# Side-chain swaps in a minibinder against fatty acyl-CoA reductase

The target is fatty acyl-CoA reductase from Cryptotermes secundus.

Target sequence: MTTMDKKGVDLRNSNILELFRGAQVLLTGATGFMGQVLMEKLLRTCQIDKLYIIIRPKKGMTEKERLKKIFDSYLYERLQREQPNCISKVVLVTGDNEQRGLGLSQEDHALLVHQVNIIFHAAATVRFDEKLTKAVAINILGTKDMLDLAREMPHLKVSYHTV

Starting binder: GRRLTLEELIRDVFGVLLYFADDDPKDDKVFEILLAKLKSERRREAARRIWRRAMRRIREAKSDEEIEAIVREASGELARWVES

In silico complex, binder last:
């Protein structure tokens, strides 16, 4: 269906697509602008098996409600139209990229260690105000915790990160 | 770990959009939203030129090997743009 039956729609190299087919992907920063762009592309174009996202509840919204709000946005209209059950591929992992150990429970830490074979670390955010030193500290700490987690993953094939 | 600059973030997002390019008009909107955060029109236009050339070449490519080469070349142009 994808490469043989479609003309000019799928611009990706087919070998690149095979890297992601059936993958167990961890995405940090999924609720940020870049993370939402990336999540939509991964789900719509890559035939991944599961997408694990690290997310916390916010302002009386559960993690599920936060995800649904993202999926109801304009950016996701095509994905929802073409793959209406796609949200079931998303595994919500409660955590916080600003906390030590990414704020993960022991159970969720073990889940990610055993399942994940691709990481997208998209949690880094650039701030353009006088709090630049705070932004630097957050990015550095979160990156180290992600690297520590990645070292424990026996199935990890690839890690995409800002460094 | 090292912090991201705005240019490095733009490079990484453009890399993602090129890597998963599928002629979705939302990609151009995302690209322009990010460029608008740069203060230098010269730097915006340079990045815009890299993006538009890469996308045009991808649309005209006749093989997966051509597409891969275009993505690698554009990624190198973006890396140099970060350093410039």

All structures and binding outcomes here are computed predictions, not experimental measurements.

## Mutant 1

Thr5Met/Tyr19Phe/Phe20Lys/Asp22Met alters the starting binder, initially the current lead. Thr5 has no stable contact, Tyr19 meets target Ile16 and Phe20, and Asp22 pairs with target Lys41, Arg44 and Arg78. Binder Phe20 nestles among target Phe20, Leu38, Lys41, Leu42 and Cys46.

This variant should bind far less tightly. No reliable pose emerges, perhaps because lysine brings charge into a greasy pocket.

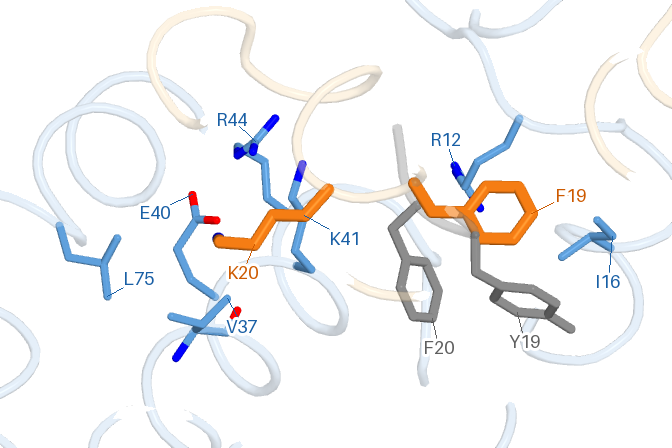
Phe20Lys and Tyr19Phe overlaid on the earlier pose near target Ile16 and Lys41, with old side chains gray, new ones orange and target residues blue. Throughout, dashed lines are the polar contacts of just the one model drawn; some don't hold up in repeat predictions, and the text doesn't count them.

## Mutant 2

Leu4Ala/Asp22Glu/Glu68Asp changes the salt-bridging Asp22 and two residues that touch target Ala124 and Ile16, respectively.

In the prediction, this form performs on a par with the current lead, which stays. It docks differently: Ala4 reaches target Ser159 and Tyr160, Asp68 meets target Leu11, and Glu22 has no lasting partner. The original salt bridges may be replaceable.

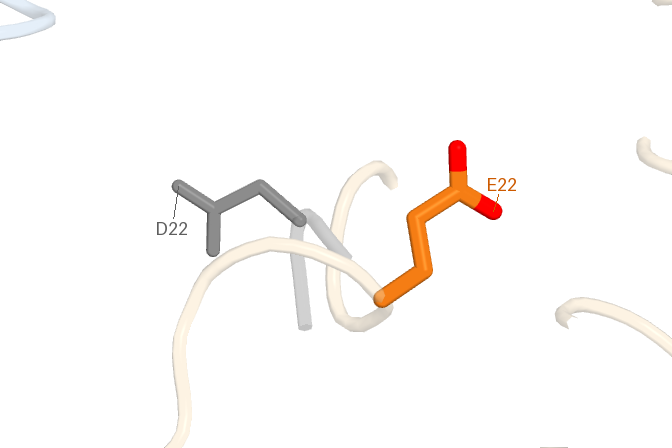
Asp22Glu, with the old binder overlaid on the new pose and no target residue near enough to draw.

## Mutant 3

Tyr19Val/Phe20Gln/Asp23Tyr/Ile33Val removes both rings that face target Phe20. Asp23 grazes target Leu11, and Ile33 has no regular partner.

With these swaps, the binder is expected to bind much less tightly. Its placement is uncertain, plausibly because valine and polar glutamine cannot fill the hydrophobic space the rings leave.

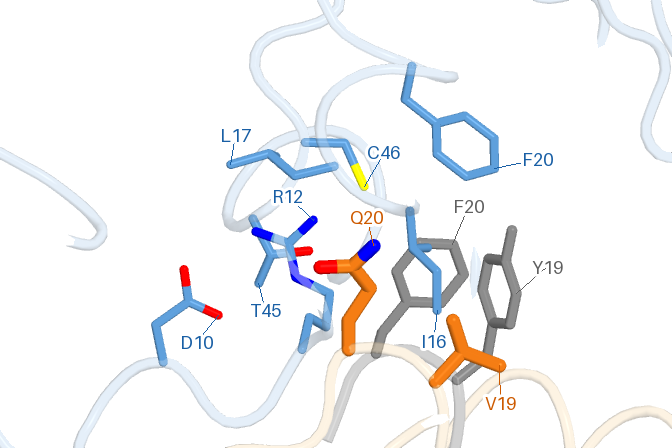
Phe20Gln and Tyr19Val overlaid on the earlier pose near target Ile16, Leu17 and Phe20.

## Mutant 4

Leu6Phe/Val13Ile/Val30Met/Glu68Ser replaces Leu6, which lacks a stable contact, and three residues resting on target Met34, Phe33 and Ile16, respectively.

The combination yields a binder predicted to grip far less firmly. Without a dependable pose the cause is unclear, though enlarging both valines could crowd the interface.

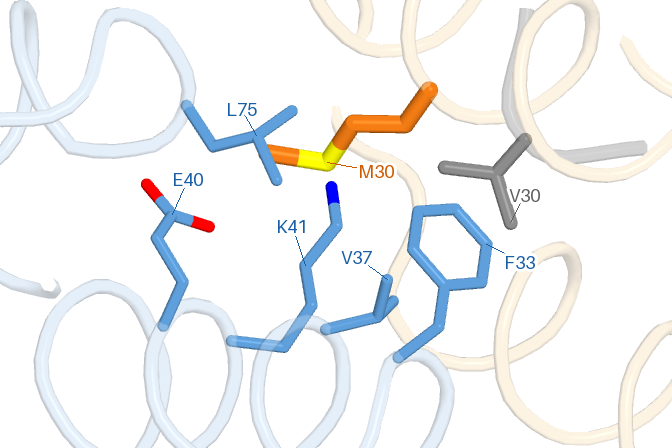
Val30Met beside target Phe33, Val37 and Leu75.

## Mutant 5

Phe20Leu/Asp23Glu/Ile33Val combines a swap in the hydrophobic pocket around target Leu38 and Leu42 with two at the peripheral positions 23 and 33.

Our model suggests that this hinders recognition, and it gives no trustworthy pose. The loss is milder than in the mutants carrying lysine or glutamine at 20, so leucine may partly substitute for the ring.

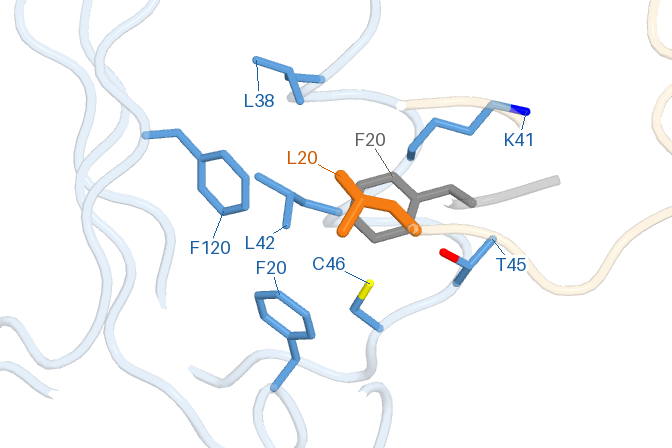
Phe20Leu among target Phe20, Leu38, Leu42 and Phe120.

## Mutant 6

In Asp12Glu/Val16Ala/Asp64Ser, the outgoing Asp12 brushes target Thr162, Val16 lies against target Leu38, and Asp64 hydrogen-bonds to target Ser14.

The variant should bind about as well as the current lead, which is retained. In a shifted pose, Glu12 reaches target Met34 and Thr162, Ala16 keeps target Leu38, and Ser64 bonds to target Asn15. Added contacts may offset the smaller side chain at 16.

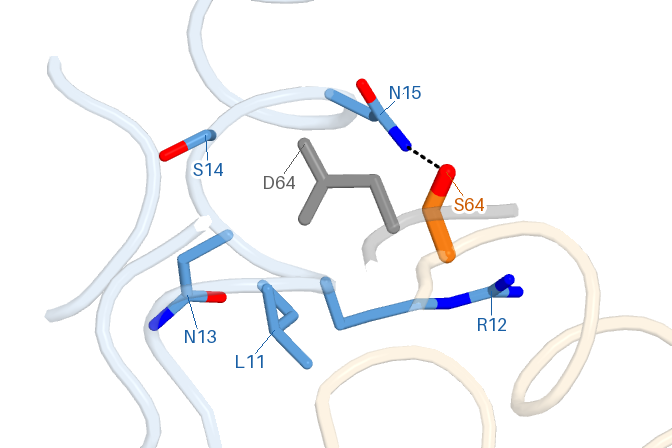
Asp64Ser beside target Ser14 and Asn15.

## Mutant 7

Arg2Met/Leu6Phe/Phe20Tyr/Glu65Asp adds a hydroxyl to the pocket-filling ring. Arg2 skims target Val163, while Leu6 and Glu65 make no persistent contact.

This form is predicted to perform far worse, and its docking is unresolved. The pocket may reject a hydroxyl, although Leu6Phe, shared with mutant 4, could also be responsible.

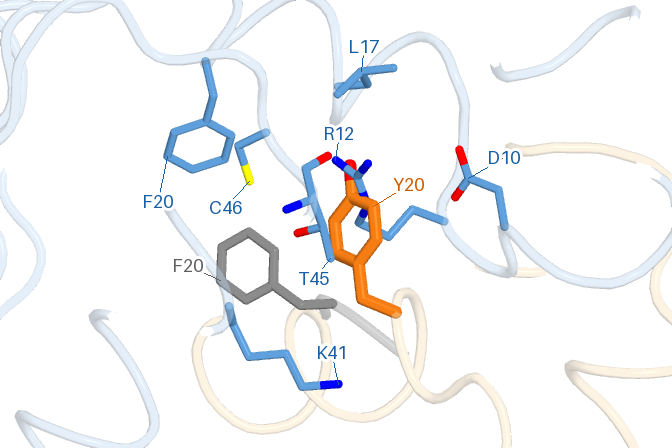
Phe20Tyr overlaid on the earlier pose near target Leu17, Phe20 and Cys46.

## Mutant 8

Asp12Arg/Val16Ile/Tyr19Phe reworks the first helix where it approaches target Thr162, Leu38 and the Ile16–Phe20 patch, respectively.

The binder is now expected to bind more tightly and becomes the current lead. As the pose shifts, Arg12 lies along target Met34 and hydrogen-bonds to target Thr162, Ile16 spans target Met34 and Leu38, and Phe19 keeps the tyrosine's partners. Fuller hydrophobic packing probably helps. Tyr19Phe also appears in mutant 1, so that loss likely stems from its companions.

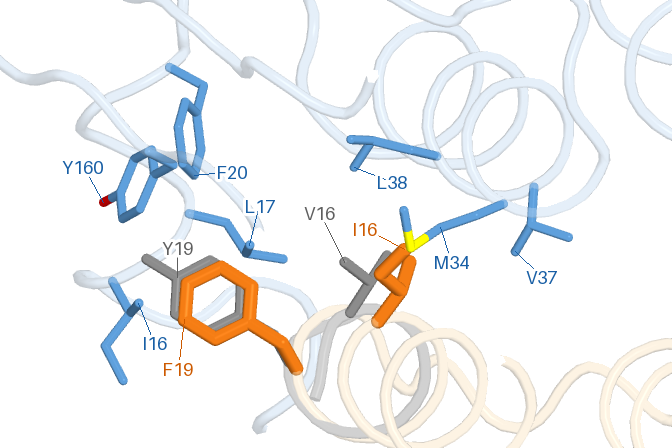
Tyr19Phe and Val16Ile near target Ile16, Phe20, Met34 and Leu38.

## Mutant 9

Leu17Asp/Phe20Leu/Val30Met changes the pocket ring, the valine on target Phe33, and a leucine that lightly contacts target Val37 and Lys41.

These swaps yield a binder predicted to grip much less firmly, with no credible pose. Two recur from earlier losses, and aspartate may worsen matters by placing charge beside a nonpolar surface.

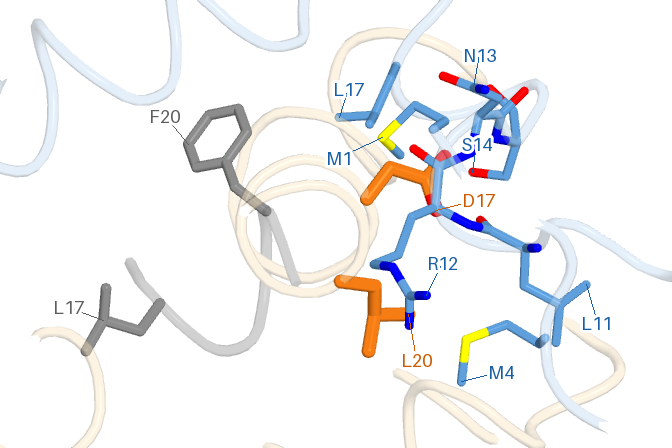
Phe20Leu and Leu17Asp overlaid on the earlier pose near target Leu11, Arg12 and Leu17.

## Mutant 10

Arg12Glu/Ile16Asn/Leu34Met replaces both recently introduced residues on target Met34, plus the leucine against target Phe33.

Our model suggests that this severely hinders recognition and leaves the pose undefined. Mutant 6 tolerates Glu12 and Ala16, so suspicion falls on polar asparagine in a hydrophobic site, or on binder Met34.

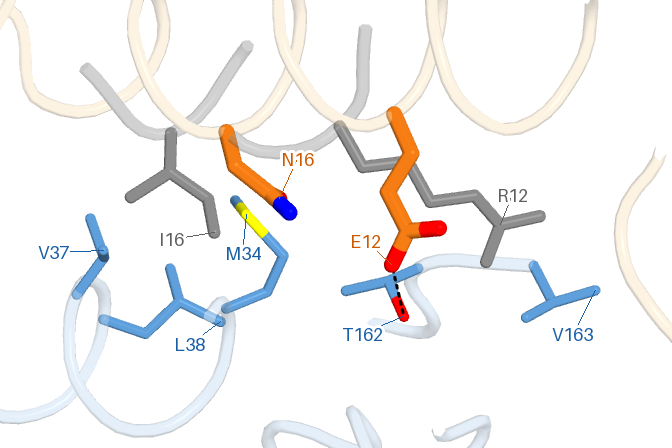
Arg12Glu and Ile16Asn near target Met34, Leu38 and Thr162.

## Mutant 11

Asp22Gln/Glu68Leu/Ala74Ser/Ser75Thr removes the aspartate's salt bridges to target Lys41 and Arg44. The other three residues, in the fourth helix, have no consistent partners in the current lead.

The variant should bind more tightly and takes over as the current lead. The pose adjusts, with Leu68 against target Ile16 and Leu147, Thr75 on target Thr143, and Gln22 hydrogen-bonded to target Asp10. Ser74 stays unengaged. Trading an idle acid for a leucine that covers nonpolar surface is a plausible source of the gain.

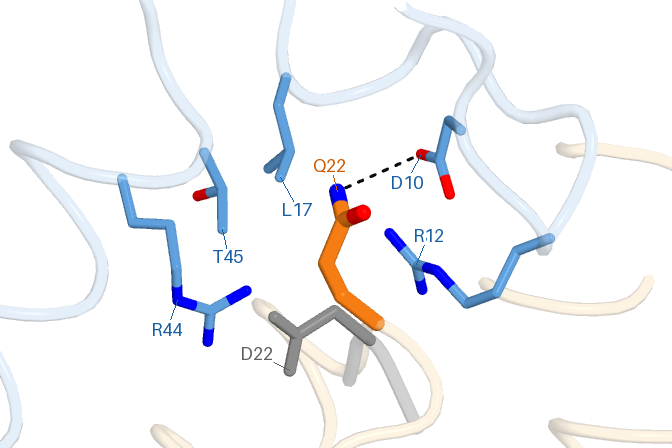
Asp22Gln, with the old binder overlaid on the new pose, near target Asp10, Arg44 and Thr45.

## Mutant 12

Arg11Gln/Val13Ser/Asp64Asn/Leu68Met alters the new leucine, Val13 on target Met34, Asp64 bonded to the target Asn15 backbone, and Arg11, which grazes target Leu141.

Computationally, this form performs far worse and cannot be placed reliably. Serine may forfeit packing at 13, but the loss under isoleucine in mutant 4 hints that shape matters too.

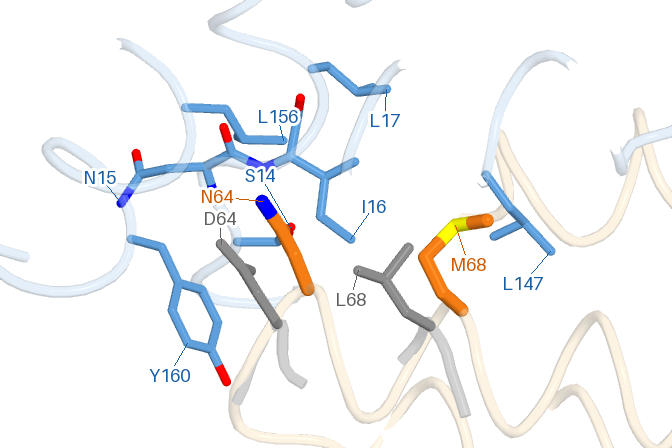
Asp64Asn and Leu68Met overlaid on the earlier pose near target Asn15, Ile16 and Leu147.

## Mutant 13

In Ala21Gly/Lys26Gln/Val71Ile, Ala21 starts against target Arg12 and Val71 against target Leu147. Lys26 pairs with target Glu40 and touches target Tyr74 and Leu75, but sits near the positive target Arg44.

With these swaps, tighter binding is expected, making this the current lead. Gln26 hydrogen-bonds to target Glu40 and the Leu75 backbone, perhaps keeping a polar link while relieving repulsion. Ile71 retains target Leu147, and Gly21 loses contact. Binder Phe20 and Leu68 gain target Phe120 and Ala150, respectively, while Thr75 disengages.

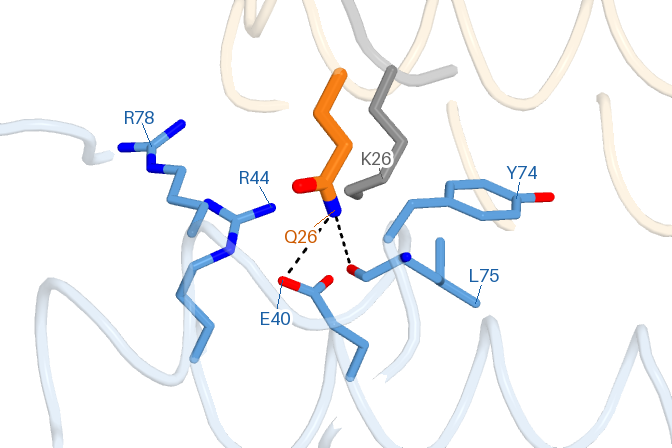
Lys26Gln among target Glu40, Arg44 and Leu75.

## Mutant 14

Pro25Glu/Val30Thr/Gly76Ala/Glu83Asp changes just one residue with a stable contact, Val30 on target Phe33.

It yields a binder predicted to grip more firmly, the new current lead. Thr30 touches target Phe33, Val37 and Leu75, while the other three remain unengaged. A compact, branched side chain seems to suit this site better than methionine, though replacing proline and glycine might also stabilize the binder's helices.

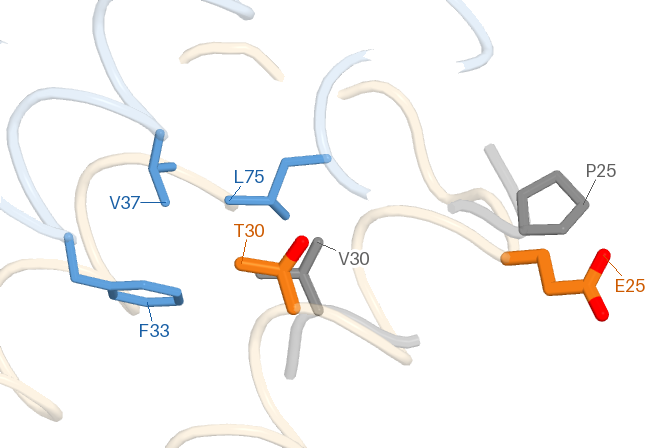
Val30Thr and Pro25Glu, with target Phe33, Val37 and Leu75.

## Mutant 15

Gly15Gln/Gln22Thr/Lys29Arg/Ile71Gln replaces Lys29 on target Tyr74 and Ile71 on target Leu147. Gly15 skims target Thr143 and Met146, and Gln22 now only brushes the target around Asp10 and Lys41.

Our model suggests that this hinders recognition. Thr22 bonds to target Lys41, but both new glutamines lack partners, Arg29 loosens from target Tyr74, and the shifted pose separates Phe19 from target Ile16 and Leu17. One hydrogen bond apparently cannot repay the lost packing.

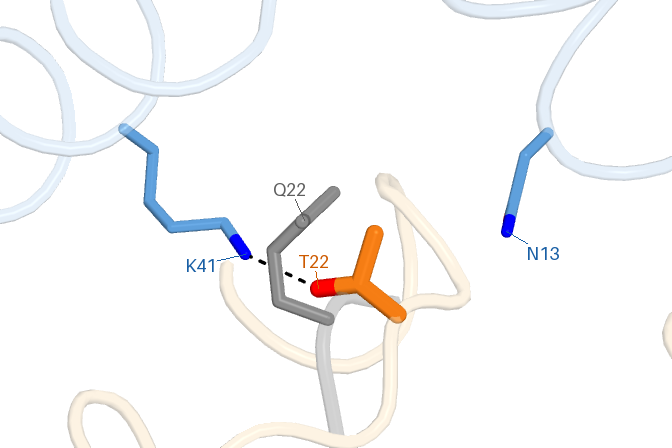
Gln22Thr, with the old binder overlaid on the new pose, near target Asn13 and Lys41.

## Mutant 16

Arg2Leu/Leu17Glu/Phe19His/Leu34Ala changes Phe19, now surrounded by target Ile16, Leu17, Phe20, Met146 and Ala150, and Leu34 on target Phe33. Arg2 and binder Leu17 make only glancing contacts.

This variant should bind far less tightly, and no convincing pose forms. Histidine is probably too polar for that site, while alanine sheds packing and an acid at 17 echoes mutant 9.

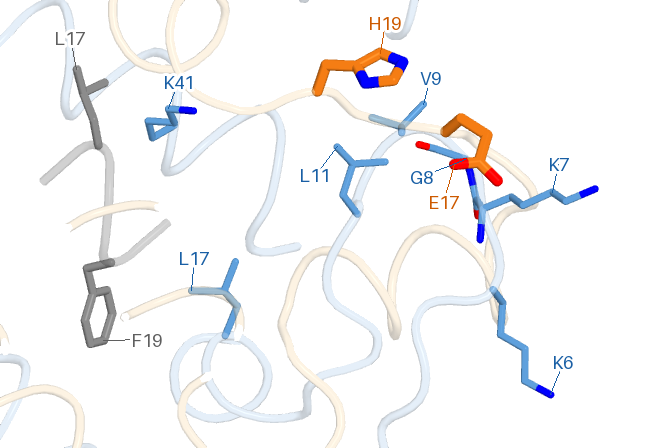
Phe19His and Leu17Glu overlaid on the earlier pose near target Leu11, Leu17 and Lys41.

## Mutant 17

Asp24Gly/Asp64Arg/Leu68Ile removes Asp24's salt bridge to target Arg78 and Asp64's hydrogen bonds to target Ser14 and Asn15. Leu68 rests on target Ile16, Leu147 and Ala150.

The form is predicted to perform much worse. Gly24 has no partner, Arg64 bonds to the target Ala150 backbone, and Ile68 moves to target Ala150 and Arg151. Val13 also leaves target Met34, suggesting that the lost polar links help hold the helices in register.

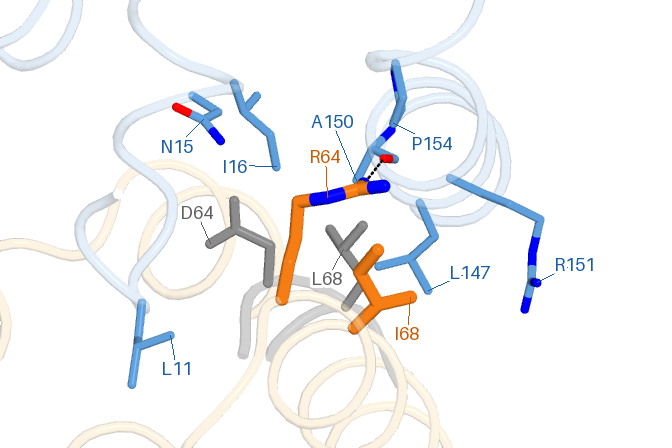
Asp64Arg and Leu68Ile near target Asn15, Ile16, Ala150 and Arg151.

## Mutant 18

Leu18Trp/Phe19Ile/Gln22Ala/Leu34Pro replaces the well-packed Phe19, Leu34 on target Phe33, the loosely engaged Gln22 and the unpartnered Leu18.

Much weaker binding is expected. In a shifted pose, Trp18 finds target Arg12, Leu132 and Val136, but Ile19 makes only marginal contact and Ala22 none. Pro34 still meets target Phe33, though it may distort its helix. The tryptophan seemingly cannot compensate for the missing ring at 19.

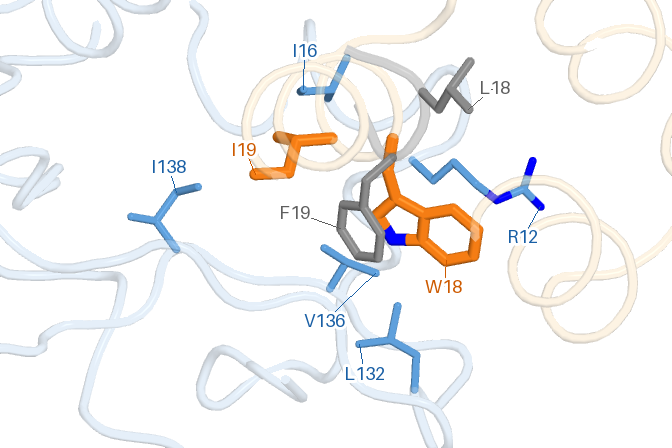
Phe19Ile and Leu18Trp, with the old binder overlaid on the new pose, near target Ile16, Leu132 and Val136.

## What the target wants from a binder

The best design is mutant 14, which accumulates the swaps of mutants 8, 11, 13 and 14. It has a confidently modelled interface and is predicted to bind far better than the starting binder.

Final binder: GRRLTLEELIRRVFGILLFFGQDDEQDDKTFEILLAKLKSERRREAARRIWRRAMRRIREAKSDEEILAIIRESTAELARWVDS

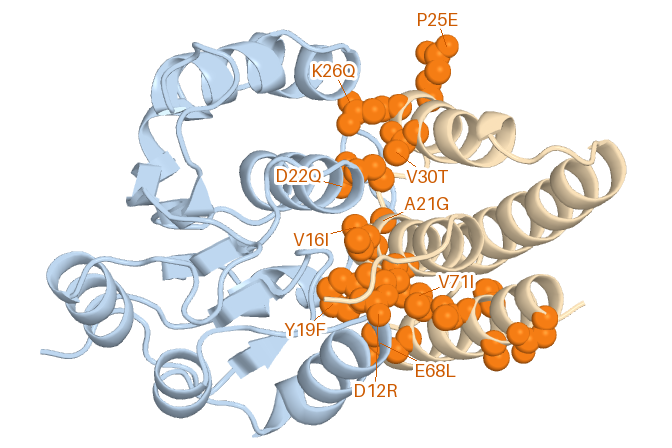
The final complex, with the target pale blue, the binder pale orange and side chains that differ from the start as orange spheres.

Because swaps always come in groups, individual preferences remain inferences. The predictions favor a hydrophobic center built on binder Phe19 and Phe20, the latter seated among target Phe20, Leu38, Leu42, Phe120 and Met146. Every mutant that replaces binder Phe20, or puts valine, isoleucine or histidine at 19, fares worse.

Around these rings, they favor moderately sized side chains: binder Val13 and Ile16 over target Met34, Thr30 and Leu34 on target Phe33, and Leu68 and Ile71 on target Leu147. At the rim, they favor neutral Gln26 beside target Glu40, Asp24 and Asp27 opposite target Arg78 and Lys41, and a small hydrogen-bonding residue at 64. Binder Arg12 combines packing with a hydrogen bond, finally to the target Leu141 backbone, while position 22 need not be acidic.

They disfavor polar replacements at binder positions 13, 16, 19, 20 and 71, acids at 17, methionine at 30 and arginine at 64, and new peripheral contacts do not appear to make up for a disturbed center.